The site on this target, an Imm52 family immunity protein from Providencia, mixes acidic and basic side chains with nonpolar patches and exposed loop backbone. A binder must cover the greasy parts while finding partners for the polar groups it takes out of water. Here the binder is a nanobody, and all structures and binding effects, however plausible, are computed rather than measured.

Target sequence: MKVKNVIGLAERLKNALLGILSNKDNVAVIFVQTNHYQMEEKNVFPERIPVGWMLYLNKEVTKEQVPMAAQLINIENEKNTGTLMISTNEVFDGTDELHIKKANEIEIQLAAYGLLPTYQDIYS

Starting nanobody: EVQLVESGGGLVQAGESLRLSCAASGSTSSFRYTGWYRQPPGKQREGVAAISDDGNEAYAESVKGRFAISKANAKNTVYLQMNSLRPEDTAVYYCKVIDESSAYWGQGTQVTVSS

The two are predicted to dock like this:
């Protein structure tokens, strides 16, 4: 059996986030910034944490709430309980209309369910 | 190039209604995302209502049940129906449109609700 261990940027980043969540206690949020997205105001709610490419929240989020997410990973370990959401399996491109659409649809759904924190909720 | 113009703001008394319109001009024929935002006096701009391509809607908790967002793609226009207005709804209201991969903002329209 031959194992090919070629991991693209998206999978490497996902694994890095999972590693953080296995090692650090009580993580409230992780969000991944990308070029040409939030700084160009392409996200939906300027006062809230963006979805963008990848977002971890210390809240339960179900696939039924965000069916458009490419991945939704439940985290439940001794250190953290929450949900890692990945908008696209490709490297997020803030100039790609379909990537922007996916991130913004997830953002709208999270906000509609009252799951999307503001920066004030996190830093106050 | 897309330009957005908000209209329908004004001075009203608490409990009254207003309907804001955001007309797009330029080369856009469909909106991927549209939303209404407000900046109350001395506060940061905050999201009020948003509607996706698929018709999914989100509202600020403070306006749920009172405000309704809609869009008319054939007219390149987004609306915000604001019912049961309160003094704390006083703000400059802005629309934003994301067309393909670009974000566009309107210049804003003042809404003032007196008690």
């Amino acid at each position: 059996m031959k194992v090919k261990n070629v991991i693209g940027l998206a999978e490497r980043l996902k694994n890095a986030l999972l590693g953080i969540l296995s090692n650090k206690d009580n993580v409230a949020v992780i969000f991944v910034q990308t070029n040409h997205y939030q700084m160009e105001e392409k996200n939906v709610f300027p006062e809230r944490i963006p979805v963008g490419w990848m977002l971890y929240l210390n809240k339960e989020v179900t696939k039924e709430q965000v069916p458009m997410a490419a991945q939704l990973i439940n985290i439940e370990n001794e250190k953290n309980t929450g949900t890692l959401m990945i908008s696209t399996n490709e490297v997020f491109d803030g100039t790609d209309e379909l990537h922007i659409k996916k991130a913004n649809e997830i953002e709208i759904q999270l906000a509609a369910y009252g799951l999307l924190p503001t920066y004030q909720d996190i830093y106050s | 190039e897309v330009q957005l113009v908000e209209s329908g703001g004004g001075l009203v008394q608490a409990g009254e209604s207003l309907r804001l319109s955001c007309a797009a001009s330029g080369s856009t024929s469909s909106f991927r995302y549209t939303g209404w935002y407000r900046q109350p006096p001395g506060k940061q701009r905050e999201g009020v209502a948003a509607i996706s391509d698929d018709g999914n809607e989100a509202y600020a908790e403070s306006v749920k049940g009172r405000f309704a967002i809609s869009k008319a793609n054939a007219k390149n226009t987004v609306y915000l129906q604001m019912n049961s207005l309160r003094p704390e709804d006083t703000a400059v209201y802005y629309c934003k449109v994301i067309d393909e991969s670009s974000a566009y903002w309107g210049q804003g329209t003042q809404v003032t609700v007196s008690s």

Numbering runs sequentially along each chain, rather than following an antibody scheme. Every mutation is in the binder, and each design is built on and compared with the best design so far.

## Design 1

Does the Y33T, S52W variant hold the target more tightly? Seemingly not; its predicted grip loosens greatly. Binder Y33, in CDR1, originally rests against target V44 and I108, while S52, in CDR2, skims target E105 and I108. No reliable binding arrangement emerges, so lost aromatic contact and crowding by tryptophan are only possible causes.

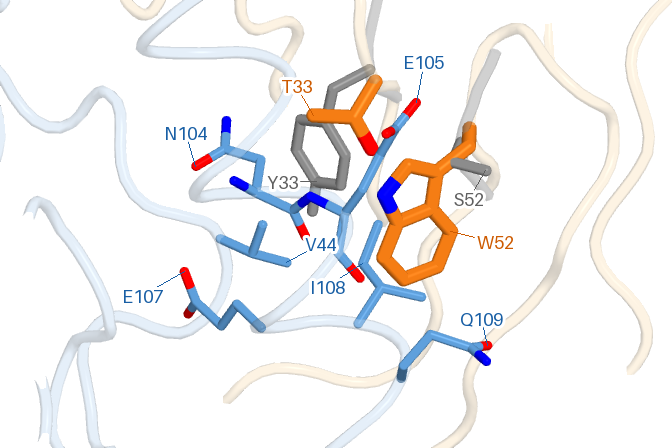
S52W and Y33T overlaid on the earlier pose near target V44, E105 and I108, with old side chains gray, new ones orange and target residues blue. Each close-up shows one of several predicted models, with close polar atoms joined by dashes; a bond that most other predictions lack is treated as absent in the text.

## Design 2

With I51V and I98N, does the binder still hold on as well? No, it is predicted to hold less well. CDR2 position 51 stays marginal to target I108. In CDR3, N98 trades isoleucine's contact with target K42 for a hydrogen bond to its backbone, which may not repay the cost of shedding water.

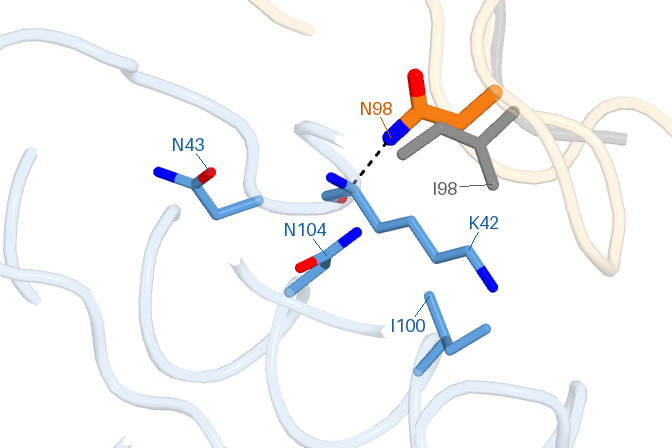
I98N beside target K42, N43 and I100.

## Design 3

How do R32Y and A58V affect the favourability of binding? It goes down in the prediction. CDR1 loses the salt bridge from R32 to target E97, and tyrosine finds no lasting partner. In CDR2, V58 meets the same target residues as alanine (F45, I108, A111 and A112), so its extra bulk reaches nothing new.

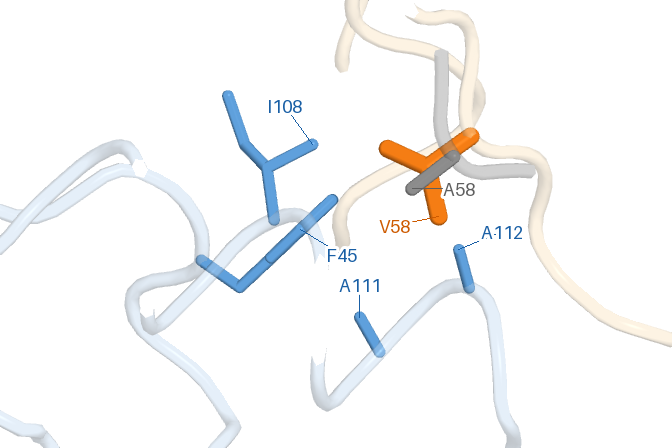
A58V beside target F45, I108, A111 and A112.

## Design 4

What do K96N and E100R, both in CDR3, do to binding? They are predicted to impair it severely. Binder K96 originally hydrogen-bonds to the backbone of target E41 and N43, whereas E100 only brushes target E97 and I100. The variant cannot be placed with confidence; asparagine may be too short to replace lysine.

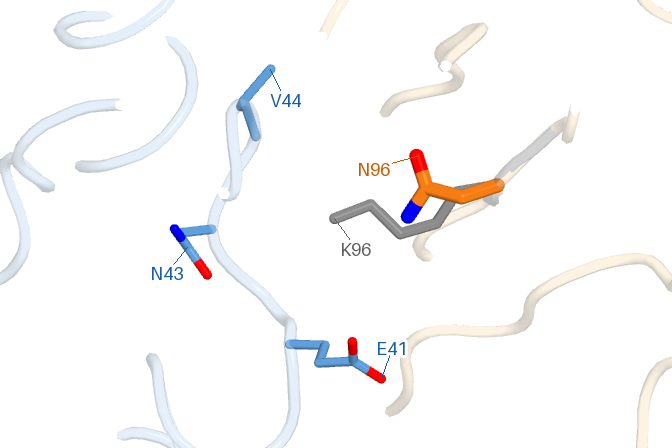
K96N overlaid on the earlier pose near target E41, N43 and V44.

## Design 5

How does D54Q with S101V compare with the best design so far? It probably matches it in predicted binding, and is not kept. CDR2 position 54 exchanges a salt bridge with target K101 for a hydrogen bond to target E105, removing a like-charge pairing. In CDR3, V101 keeps the backbone bond to target K42 but contacts E97 and I100 instead of T95. Gains and losses may cancel.

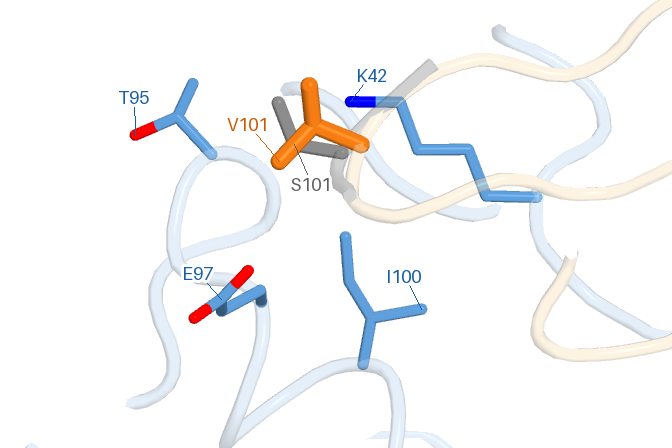
S101V beside target K42, T95, E97 and I100.

## Design 6

Will S52I and E100Y let the binder engage more strongly? No, less strongly, the prediction says. Binder I52 presses against target E105 and I108, which serine only skimmed, while Y100 hardly reaches target E97. Binder D53 loses contact with target K101, so the added bulk may displace CDR2.

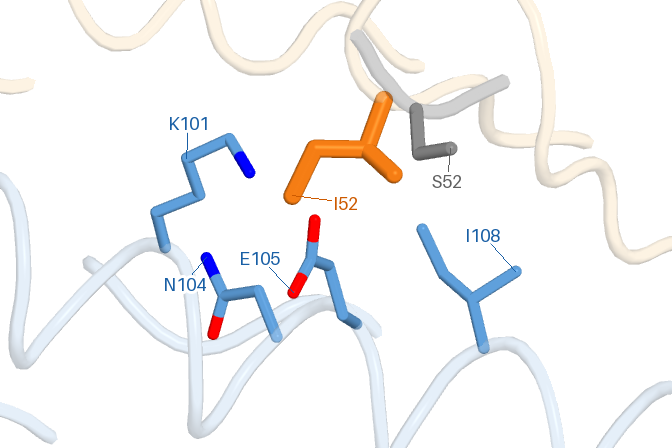
S52I beside target K101, E105 and I108.

## Design 7

Does the S52N, E100W variant hold on more tightly? Seemingly not; its modelled grip loosens. Binder N52 remains as peripheral as serine, and W100 now lies against target E97. Meanwhile binder Y33 moves from target V44 toward K101 and N104. Design 5 shows that shift without a penalty, so the contacts leave this decline unexplained.

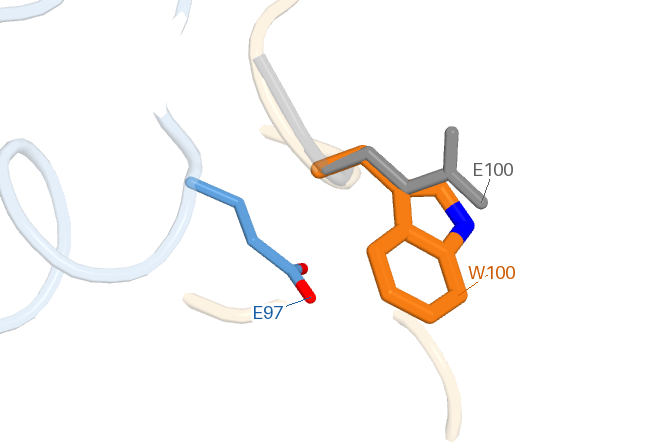
E100W beside target E97.

## Design 8

With Y33V and A58R, does the binder hold on as well as before? No, it is expected to hold far less well, and no dependable pose is found. Valine removes the ring that lay against target V44 and I108. Arginine brings a long, charged chain to the nonpolar patch that binder A58 occupied. Either could be responsible.

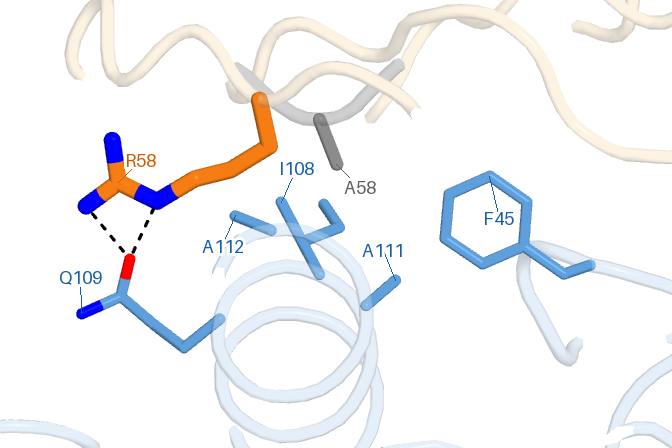
A58R near target F45, I108, A111 and A112.

## Design 9

How is the favourability of binding affected by Y33S and I98P? The computed favourability drops sharply. Binder positions 33 and 98 lose their hold on target V44, I108 and K42. The nanobody shifts, breaking hydrogen bonds from its K96 to target N43 and its W105 to target E41. The original side chains may help seat it.

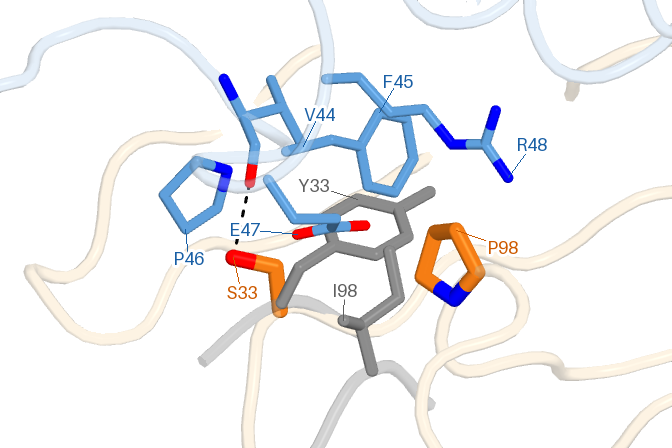
I98P and Y33S, with the old binder overlaid on the new pose, near target V44, F45 and P46.

## Design 10

What do I51L and K96Y do to binding? They greatly impair it in the model, which finds no convincing pose. Binder I51 only grazed target I108, whereas K96 bonded to the backbone of target E41 and N43. Tyrosine, like asparagine, lacks the flexible, positive tip that suits backbone carbonyls.

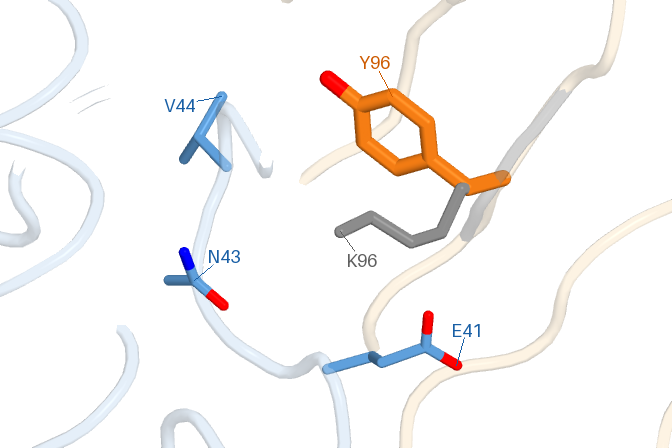
K96Y overlaid on the earlier pose near target E41, N43 and V44.

## Design 11

How does I51Y with A103D compare with the best design so far? It probably binds far worse, with no trustworthy predicted pose. Both original side chains only fringe the interface. Aspartate in CDR3 could repel nearby target E40 and E41, or tyrosine could disturb the nanobody's own packing.

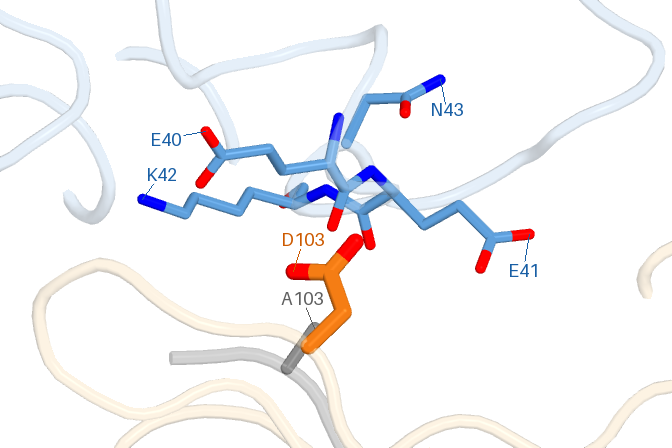
A103D overlaid on the earlier pose near target E40, E41 and K42.

## Design 12

Will R32S and N56F let the binder engage more strongly? Yes, more strongly by prediction, and both are carried forward. Binder S32 gives up the salt bridge with target E97 and touches target K101. In CDR2, asparagine only skirted target I108 and Q109, but F56 lies against M68, E105 and Q109. Surface buried by the ring plausibly outweighs the lost charge pair.

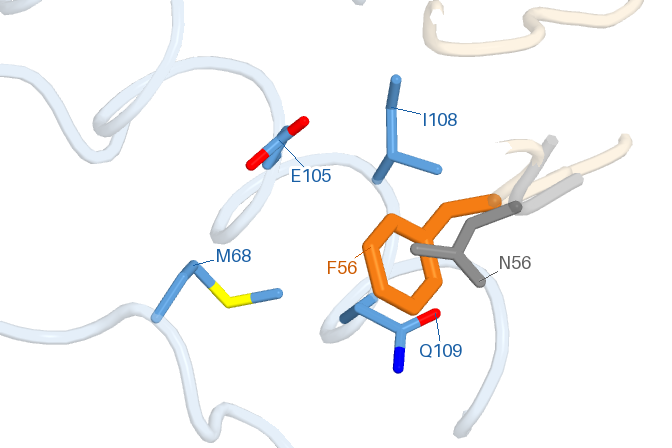
N56F beside target M68, E105 and Q109.

## Design 13

Does the Y33Q, K96F variant hold on more tightly? Seemingly not; its predicted grip is far looser and its placement uncertain. In the best design so far, binder Y33 contacts target V44 and N104, and both Y33 and K96 bond to the backbone of target N43. Glutamine lacks the ring, and phenylalanine's side chain cannot donate those bonds.

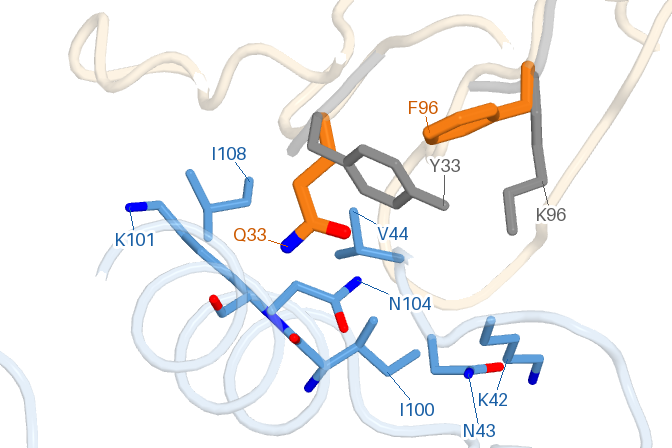
Y33Q and K96F overlaid on the earlier pose near target N43, V44 and N104.

## Design 14

With I98L and E100R, does the binder still hold on as well? Yes, and even better in the prediction, so both are kept. Binder L98 preserves the contact with target K42, and Y33 gains a bond to that residue's backbone. R100 settles against target E97, which glutamate only brushed, plausibly because the charges now complement each other. E100R also appears in design 4, casting further suspicion on K96N there.

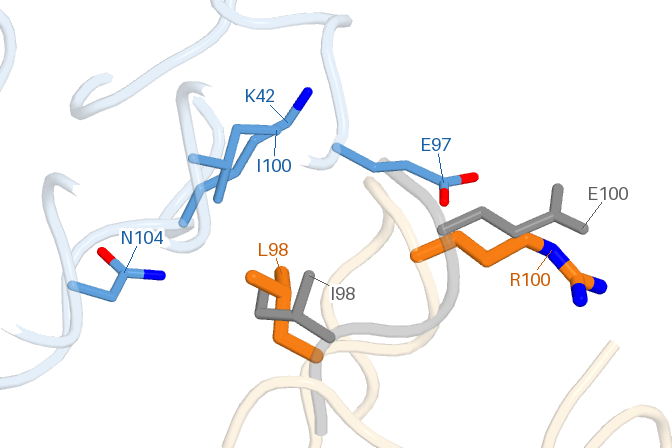
I98L and E100R beside target K42, E97 and I100.

## Design 15

How do E57V and A103N affect the favourability of binding? It is essentially unaffected in the model, and neither is kept. CDR2 position 57 remains marginal to target I108 and A112. Binder N103 adds bonds to the backbone of target E40 and E41, but binder Y33, K96 and W105 lose bonds to the same loop, perhaps offsetting the gain.

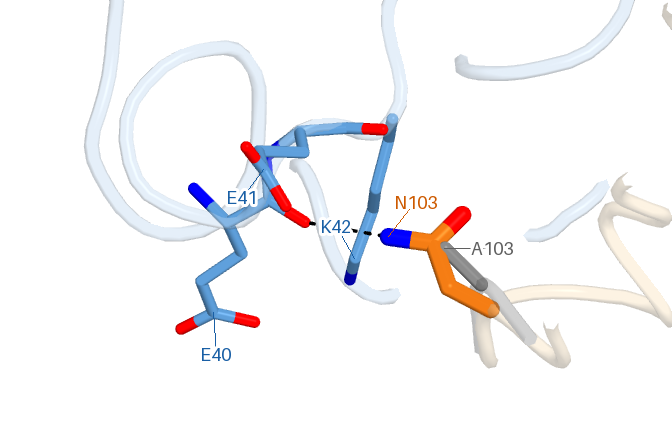
A103N beside target E40, E41 and K42.

## Design 16

What do S52F and D54E do to binding? They are predicted to impair it greatly. Binder F52 extends serine's contact with target E105 to K101 and I108, while E54 retains both the salt bridge with K101 and the like charge near E105. Binder A50, F56 and A58 each lose a helix contact, suggesting that the larger side chains wedge CDR2 away.

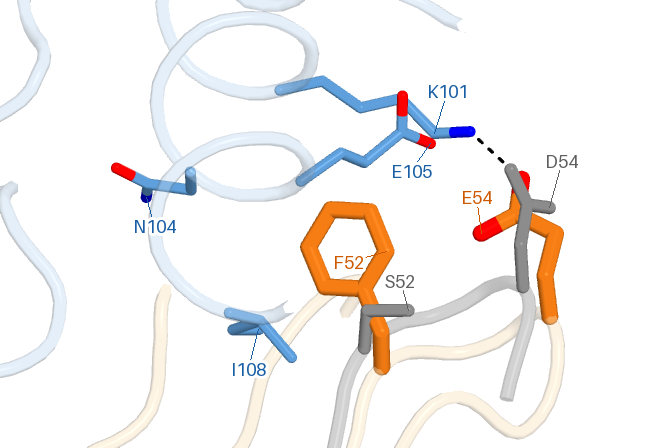
S52F and D54E beside target K101, E105 and I108.

## Design 17

How does F56N with R100I compare with the best design so far? It probably falls short in predicted binding. Binder N56 keeps target Q109 but lets go of M68 and E105. I100 in the binder still touches target E97, without a complementary charge, and binder D54 loses its salt bridge to target K101. Either mutation could account for the decline.

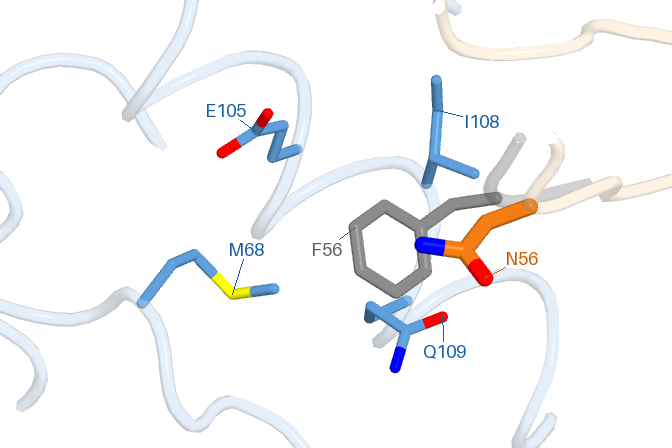
F56N beside target M68, E105 and Q109.

## Design 18

Will A58G and S101T let the binder engage more strongly? Yes, it is computed to engage more strongly, and both are kept. Binder G58 has only light contact with alanine's nonpolar patch, but binder Y59 and K64 gain hydrogen bonds to target R48 and A111, perhaps through a closer approach. Binder T101 retains serine's contacts with target K42 and T95 and adds E97 and I100.

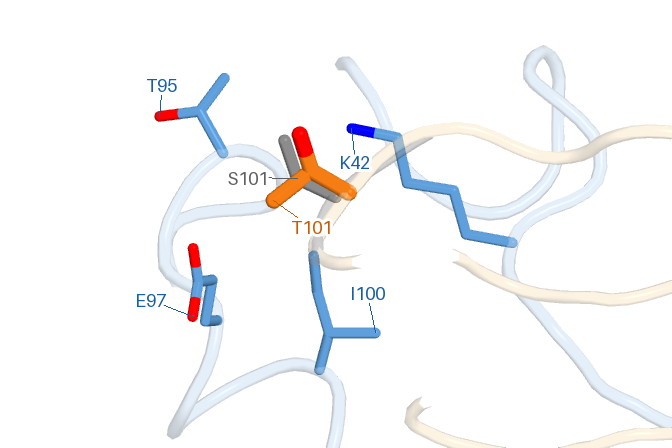
S101T beside target K42, T95, E97 and I100.

## Design 19

Does the F56S, L98F variant hold on more tightly? Seemingly not; its predicted grip loosens. Binder S56 replaces the ring's broad contact with a hydrogen bond to target Q109, and binder S52 and D54 lose their bonds to target E105 and K101. F98 adds target I100 to its contact with K42, apparently too little to compensate.

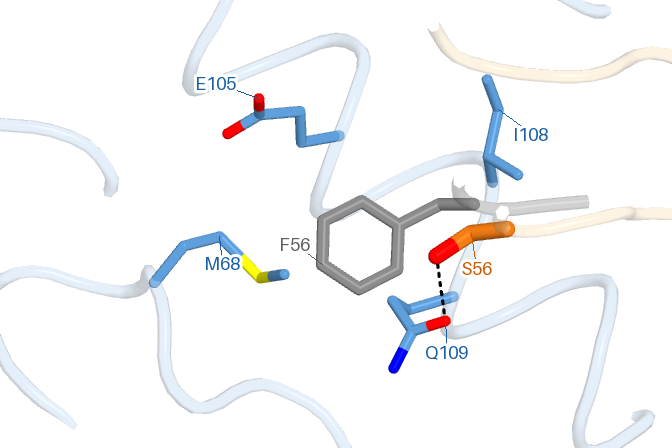
F56S beside target M68, E105 and Q109.

## What this target wants

Design 18 is the best overall, carrying R32S, N56F, A58G, I98L, E100R and S101T. It is predicted to bind far better than the start, with a confidently modelled interface.

Final nanobody: EVQLVESGGGLVQAGESLRLSCAASGSTSSFSYTGWYRQPPGKQREGVAAISDDGFEGYAESVKGRFAISKANAKNTVYLQMNSLRPEDTAVYYCKVLDRTSAYWGQGTQVTVSS

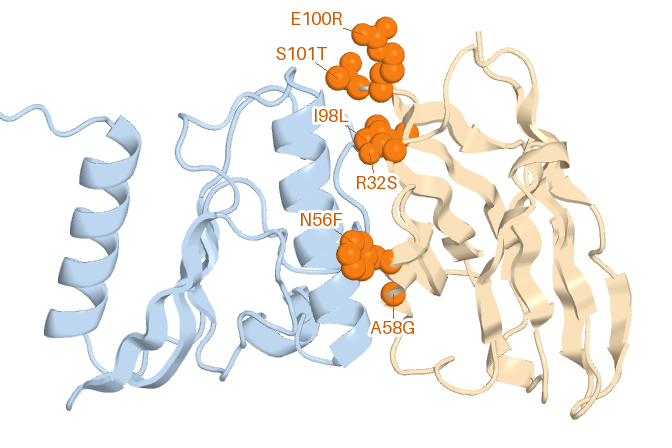
The final complex, with the target pale blue, the binder pale orange and the changed side chains as orange spheres.

Because mutations come in pairs, individual preferences remain inferences. Along the target's E41 to V44 loop, the predictions favor hydrogen-bond donors: binder Y33 and K96, supported by framework Y37 and W105. Every design replacing Y33 or K96 fares far worse.

On the target's helical face, they favor an aromatic ring at binder position 56 against target M68, E105 and Q109, with small residues at 52 and 58. Binder D53 and D54 pair with target K101, although a design with glutamine at 54 does about as well. In CDR3, they favor leucine at 98 against target K42, arginine at 100 forming a salt bridge with target E97, and threonine at 101 reaching target T95, E97 and I100.

The changes to avoid, on these predictions, are added bulk at binder positions 52 and 58, small polar replacements for F56, and probably an acidic side chain at 103 beside the target's glutamates.